# Designing a minibinder against a Ferroplasma coil-containing protein

A tryptophan, with its broad, flat ring, sits on a strand of our target, a coil-containing protein from Ferroplasma sp. Type II. A 76-residue minibinder lays its own strands across this site.

Target: MSVDKLEDLRKQVKEQSHELKNIDFALHGTVWKHYMKCGNVKCKCHASPPKLHGPYYDWSRKVKGKTVNIRLCEEQAKIVEEWIQNMKRLENVLSEIESISIRAAELIRK

Starting binder: GKEMKLKLFKEAVKLAKERYTDHYKEEKENYTQYFFADKEKDEVVWLQYFKDTGEPWAIYNNEVMYLKDFIKILKQ

Co-folded model of the target and the binder:
């Protein structure tokens, strides 16, 4: 009865934990693609119409409430975006484990 | 003059800090620039002040505009 239901929930947690083995490097943040003017006033990027330099990629994340920003090349940006998706996958696994655990906690309160 | 335009740049930075969730300052030899972003709005802005000309610019979602026009956007 409750013991059988609790054991079933434990099996579900273990299944979710198995997914962690498939998750690689994981990062928080966002990669922004953008264009900008350079510091050379004679460059075409200051013309009318302007011809901006780019694309540029910046990875930003919050560390203790402050924005940390790092410039990336295109190849690095693709890699970091993949690792950001891996963090989302990891967070989903953790969220599912907690959801199952909440149900288990409700069972033991009876 | 340059002082007026620098004052305009400082005003824009102050207003953008109130409007955007993320910001980062870069000090370069020839210019000062600020990055502003908001994930929820899907917006990115660079504010640039070029020291040799005294000219300020905004690059709002990859489109160049005069800083005073960007300030109008911030005040809406």
């Amino acid at each position: 009865m409750s013991v059988d239901k609790l054991e079933d929930l434990r099996k579900q947690v273990k299944e979710q934990s198995h997914e962690l083995k498939n998750i690689d490097f994981a990062l928080h943040g966002t990669v922004w693609k953008h264009y900008m003017k350079c510091g050379n006033v004679k460059c075409k990027c200051h013309a009318s119409p302007p011809k901006l330099h780019g694309p540029y990629y910046d990875w930003s994340r919050k560390v203790k409430g402050k924005t940390v920003n790092i410039r990336l090349c295109e190849e690095q940006a693709k890699i970091v975006e993949e690792w950001i998706q891996n963090m989302k996958r990891l967070e989903n696994v953790l969220s599912e484990i907690e959801s199952i655990s909440i149900r288990a906690a409700e069972l033991i309160r009876k | 003059g340059k002082e007026m335009k620098l004052k305009l740049f400082k005003e824009a930075v102050k207003l953008a800090k109130e409007r955007y969730t993320d910001h980062y300052k870069e000090e370069k030899e020839n210019y000062t620039q600020y990055f502003f972003a908001d994930k929820e709005k899907d917006e990115v802005v660079w504010l640039q002040y070029f020291k040799d000309t005294g000219e300020p610019w905004a690059i709002y979602n990859n489109e160049v505009m005069y800083l005073k026009d960007f300030i109008k956007i911030l005040k809406q």

All structures and binding outcomes here are computational estimates, and none has been measured. A script chooses the edits, applying each set to the running best, initially the starting binder.

## 1. Q48Y

Which way does Q48Y move predicted binding?

Result: Downward. The binder's Q48, on its third strand, hydrogen-bonds to the backbone of the target's K37. With tyrosine, no reliable bound arrangement emerges, perhaps because the rigid ring cannot reproduce that bond.

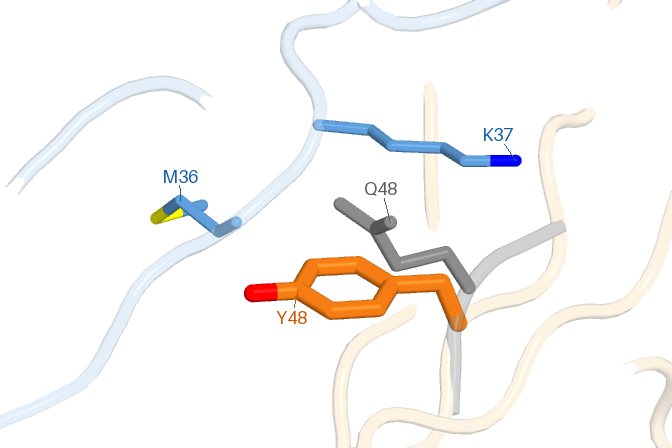
Q48Y beside the target's M36 and K37, with the old side chain gray, the new one orange and target residues blue. These views use one predicted model apiece and draw its polar contacts as dashes; the discussion ignores those that don't recur across predictions.

## 2. Q48E

Is Q48E likely to compromise the binder's hold?

Result: Yes, the predicted hold weakens. Glutamate keeps glutamine's shape, yet the binder's placement becomes uncertain. It adds a charge and cannot donate a hydrogen bond, which the target's K37 backbone may require.

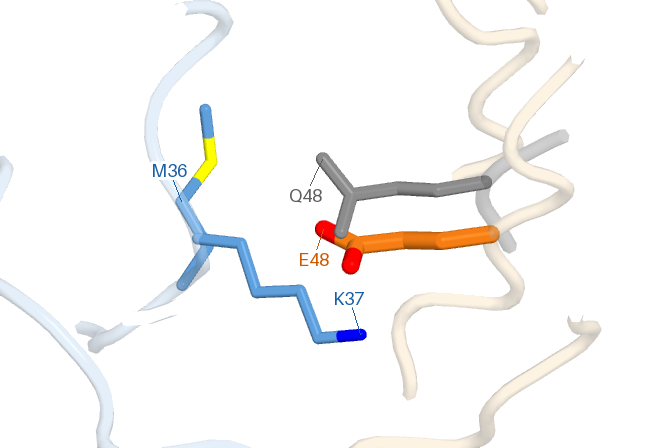
Q48E near the target's M36 and K37.

## 3. D22E+D38G

How does D22E+D38G stack up against the running best?

Result: Behind it in predicted binding, with no dependable docking. The binder's first-strand D22 normally salt-bridges the target's K62 and hydrogen-bonds to its T67, while D38 only grazes the target's W32. Longer glutamate might misalign those bonds, or glycine might loosen the second strand.

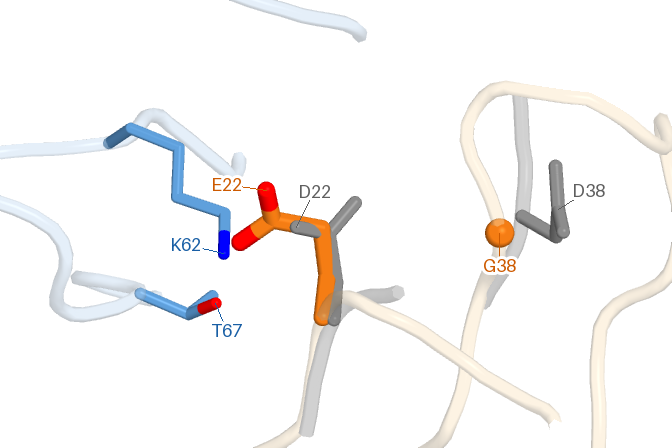
D22E+D38G, laid onto the earlier pose, with the target's K62 and T67.

## 4. Y24M+F35L+I59M

Is Y24M+F35L+I59M predicted to be an improvement?

Result: No, a step backward. In the running best, Y24 rests on the target's N69, F35 on its W32, and I59 on its M36 and L52. The replacements are hydrophobic but more flexible, and the complex is no longer well defined. Shape may matter, though no single edit can be blamed.

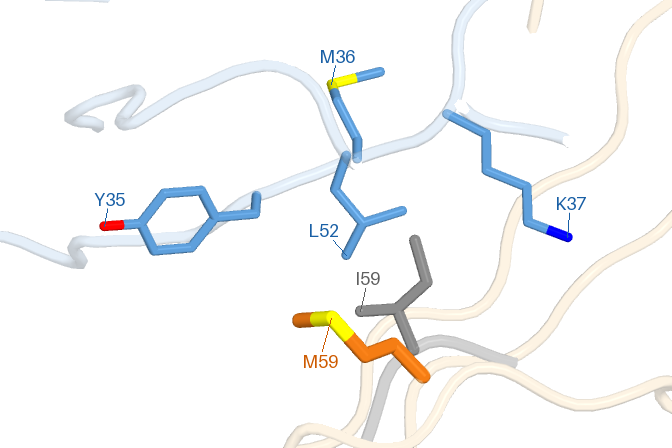
I59M among the target's Y35, M36, K37 and L52.

## 5. N30A+K39A+N62L

Does N30A+K39A+N62L leave predicted binding better or worse?

Result: Worse, with no clear binding position. The binder's loop residues N30 and K39 only skim the target, but its N62 lies against the target's H34 and Y35 and hydrogen-bonds to the Y35 backbone. Leucine's side chain cannot make that bond, a plausible cause.

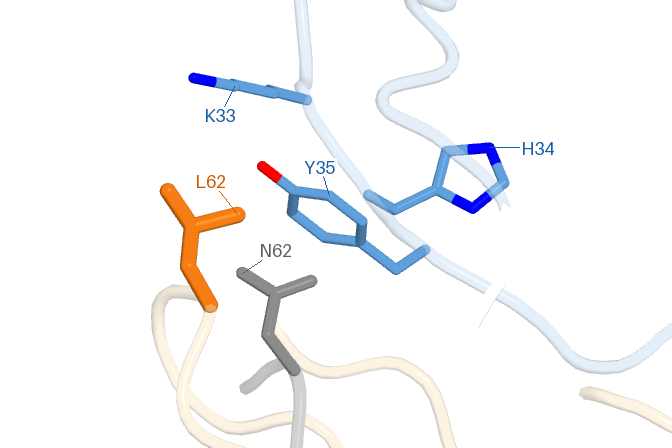
N62L beside the target's K33, H34 and Y35.

## 6. Q33N+I59R

In which direction does Q33N+I59R shift predicted binding?

Result: Binding deteriorates, and the docking is unresolved. The binder's Q33 just brushes the target's M36, whereas I59, on the fourth strand, nestles against the target's M36 and L52. Charged arginine probably suits that oily patch poorly, though Q33N may contribute.

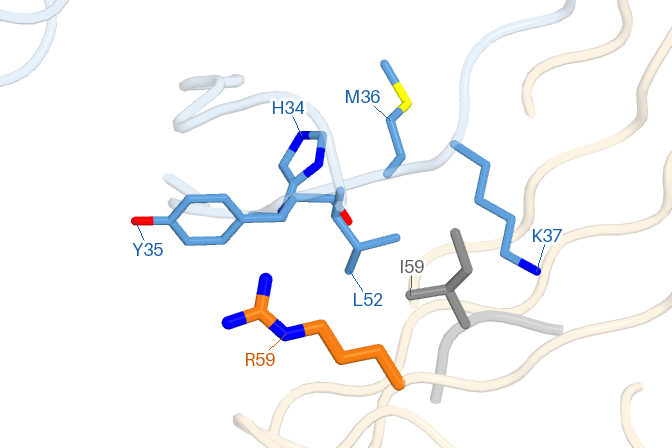
I59R with the target's H34, Y35, M36, K37 and L52.

## 7. T21I+Y24T+F70Y

Would T21I+Y24T+F70Y loosen the binder's grip?

Result: Yes, that is the prediction, and no convincing complex forms. The binder's T21 reaches the target's K62 through a backbone hydrogen bond, which isoleucine could keep, and helical F70 has no steady contact. Shrinking the binder's Y24, which covers the target's N69, is the likelier suspect.

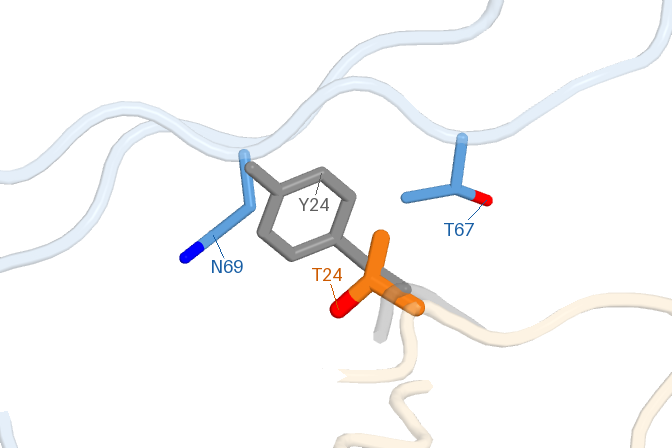
Y24T near the target's T67 and N69.

## 8. V44F

How does V44F compare with the running best?

Result: Ahead in predicted binding, so it becomes the running best. The binder's third-strand V44 touches only the target's W32. Phenylalanine keeps that contact and also reaches the target's H34, suggesting that the larger ring fills spare room beside these aromatic side chains.

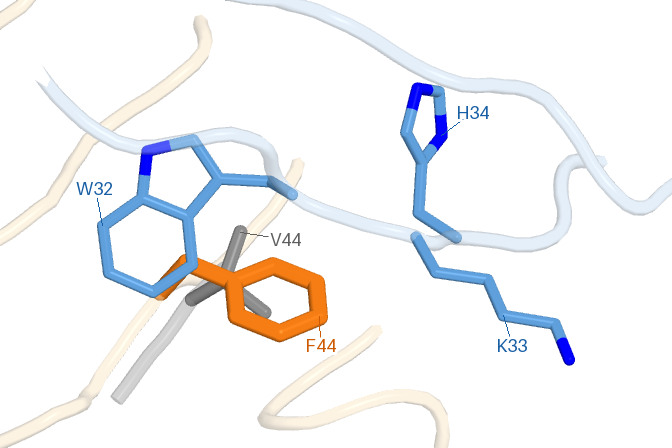
V44F against the target's W32, K33 and H34.

## 9. K39S+D42K+D52E

Is K39S+D42K+D52E expected to improve binding?

Result: Yes, and all three edits carry forward. The binder's K39 only skims the target's G29, T30 and W32, but serine settles against W32. Binder positions 42 and 52 still just graze the target's W32 and V41, respectively. A snugger loop may explain the gain, but serine is not tested alone.

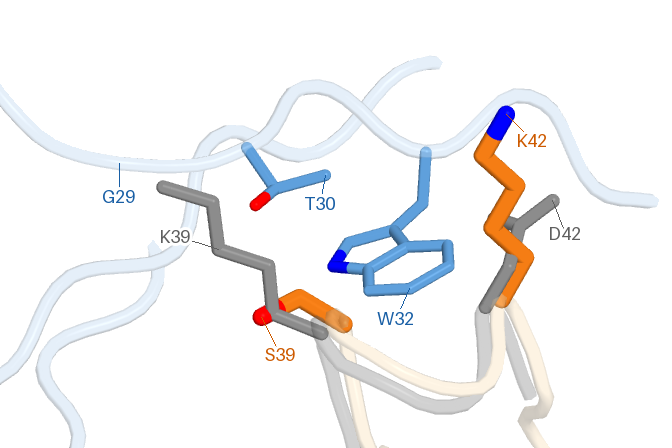
K39S and D42K near the target's G29, T30 and W32.

## 10. I59G

Does I59G make predicted binding better or worse?

Result: Much worse, leaving no trustworthy bound structure. Glycine removes the side chain that meets the target's M36 and L52, and may also destabilize the binder's strand. This lone edit points to I59 as an anchor.

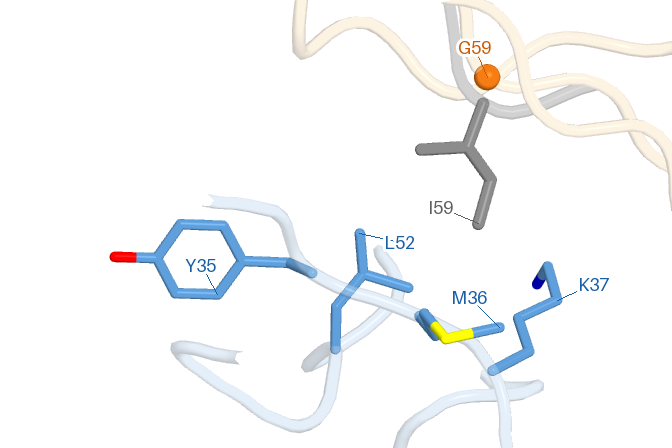
I59G, laid onto the earlier pose, with the target's Y35, M36, K37 and L52.

## 11. H23Y+F44T

Where does H23Y+F44T take predicted binding?

Result: Sharply downward. Threonine at binder position 44 still meets the target's W32 but, like valine, misses its H34. The backbone hydrogen bond from binder position 23 to the target's T67 fades to a light touch, and the binder's D22 stops resting on the target's K62. Either edit could be costly.

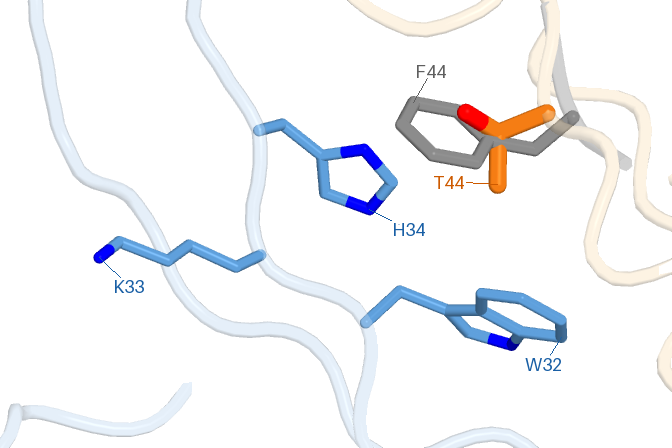
F44T beside the target's W32, K33 and H34.

## 12. N30H+F50Y

Is N30H+F50Y likely to compromise the hold?

Result: Yes, severely in the prediction, with no settled placement. The binder's third-strand F50 fits against the target's K37, G39 and H46, where tyrosine's hydroxyl may lack room. Alternatively, histidine may crowd the target's G39, which the binder's N30 only brushes.

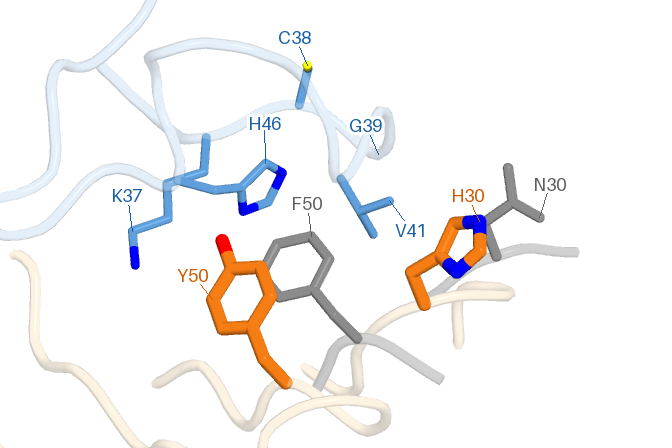
F50Y and N30H with the target's K37, C38, G39, V41 and H46.

## 13. D38Q+V64K

Where does D38Q+V64K stand against the running best?

Result: Far behind in predicted binding, and its position on the target is unclear. The binder's D38 is peripheral, but its fifth-strand V64 sits against the target's K37, P50 and L52. Lysine would bring positive charge to a largely nonpolar spot beside another lysine, a likely source of trouble.

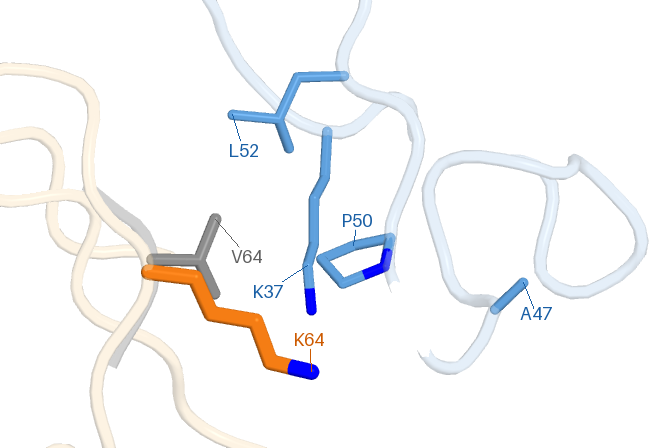
V64K among the target's K37, A47, P50 and L52.

## 14. Y24N+Q48V

Is Y24N+Q48V a predicted improvement?

Result: No, a large step backward, without a credible docked structure. The binder gives up both the ring lying on the target's N69 and the amide bonding to the target's K37 backbone. Earlier variants at both positions also fall behind, so both losses may count.

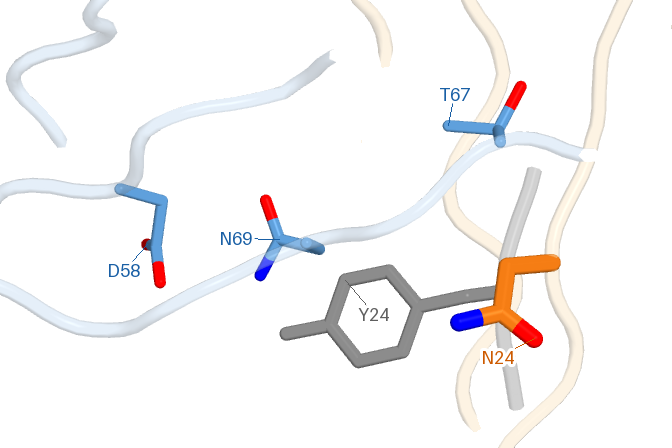
Y24N near the target's D58, T67 and N69.

## 15. H23E+E43T

Does H23E+E43T leave the binder better or worse off?

Result: Better in predicted binding, and both edits are kept. The binder's E23 preserves the backbone hydrogen bond to the target's T67, and T43 grazes the target's W32 as glutamate did. The binder's D22 even loses its packing and salt bridge with the target's K62 here, so the contacts do not explain the gain.

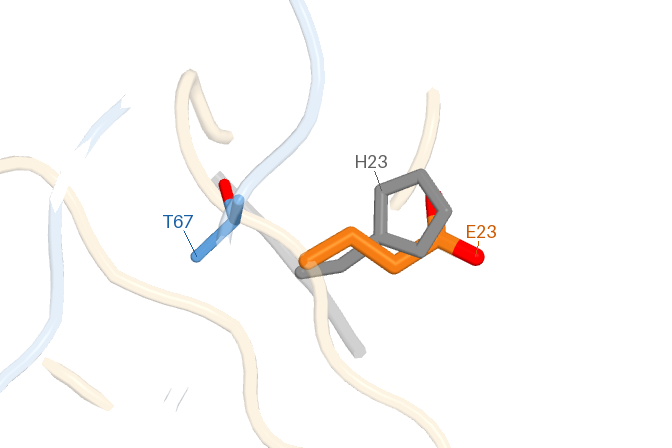
H23E beside the target's T67.

## 16. D38V+S39T

Which way does D38V+S39T push predicted binding?

Result: Downward. The binder's S39 rests on the target's W32, while threonine only skims the target's T30 and W32, perhaps hindered by its extra methyl. Binder position 38 stays marginal. The binder's D22 regains its salt bridge to the target's K62 but drops its hydrogen bond to the target's T67.

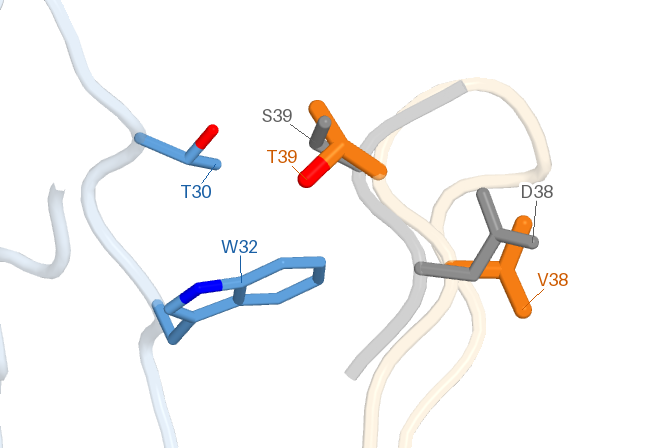
S39T and D38V near the target's T30 and W32.

## 17. N30G+Q33D

Would N30G+Q33D weaken the binder's hold?

Result: Unlikely; the predicted hold tightens, making this the running best. The binder's second-strand D33 now presses on the target's M36, as does its Q48. Meanwhile, binder G30 gives up a faint touch on the target's G39, and V64 slips off the target's K37. Closer seating around M36 may outweigh those losses, though neither edit is isolated.

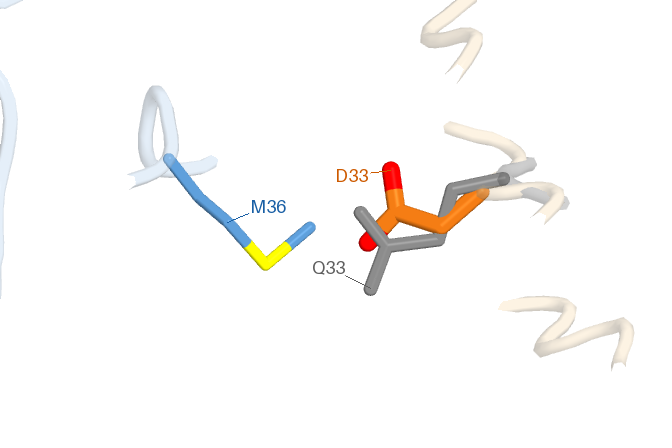
Q33D against the target's M36.

## 18. L74I

How does L74I measure up to the running best?

Result: Roughly level in predicted binding, so it is not adopted. Neither leucine nor isoleucine at this position in the binder's second helix makes steady contact with the target.

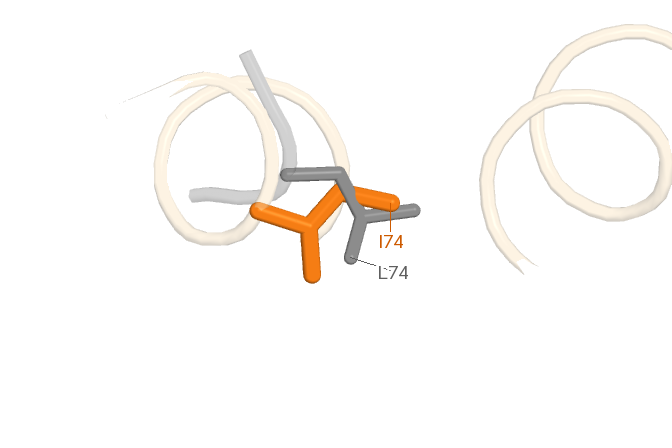
L74I, with no target residue close enough to be drawn.

## What the target wants

The best design overall is variant 17, carrying H23E+N30G+Q33D+K39S+D42K+E43T+V44F+D52E. It is predicted to bind far better than the start, with a confidently modelled interface that again includes the salt bridge from its D22 to the target's K62.

Final binder: GKEMKLKLFKEAVKLAKERYTDEYKEEKEGYTDYFFADSEKKTFVWLQYFKETGEPWAIYNNEVMYLKDFIKILKQ

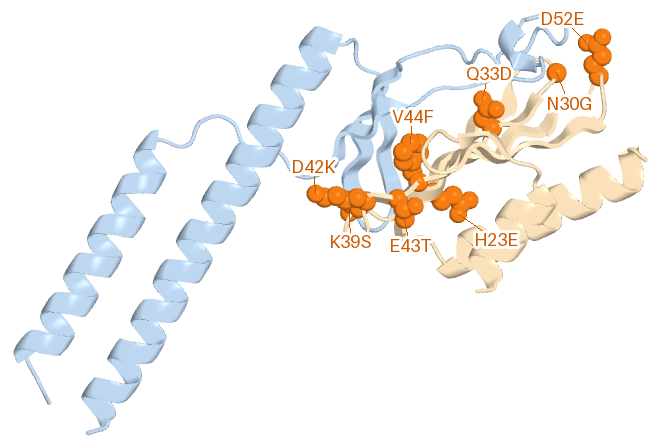
The final complex, with the target pale blue, the binder pale orange and side chains that differ from the start as orange spheres.

The predictions favor aromatic cover for the target's W32 and H34, supplied by the binder's F35, F44 and W46, with V44F the one gain traced to a single edit. They also favor branched hydrophobic side chains, I59 and V64, against the target's M36, P50 and L52, and F50 beside the target's K37, G39 and H46.

Among the binder's polar residues, they favor the amides of Q48 and N62, which bond to the target's backbone, and D22 facing the target's K62 and T67. The binder's Y24 appears worth keeping on the target's N69, as does its small S39 beside the target's W32.

The clearest things to avoid are replacing the binder's Q48 and stripping away its I59 side chain. Variants with several edits also argue, less directly, against positive charge at binder positions 59 and 64, a hydroxyl on the ring at 50, and small side chains at 24 or 44.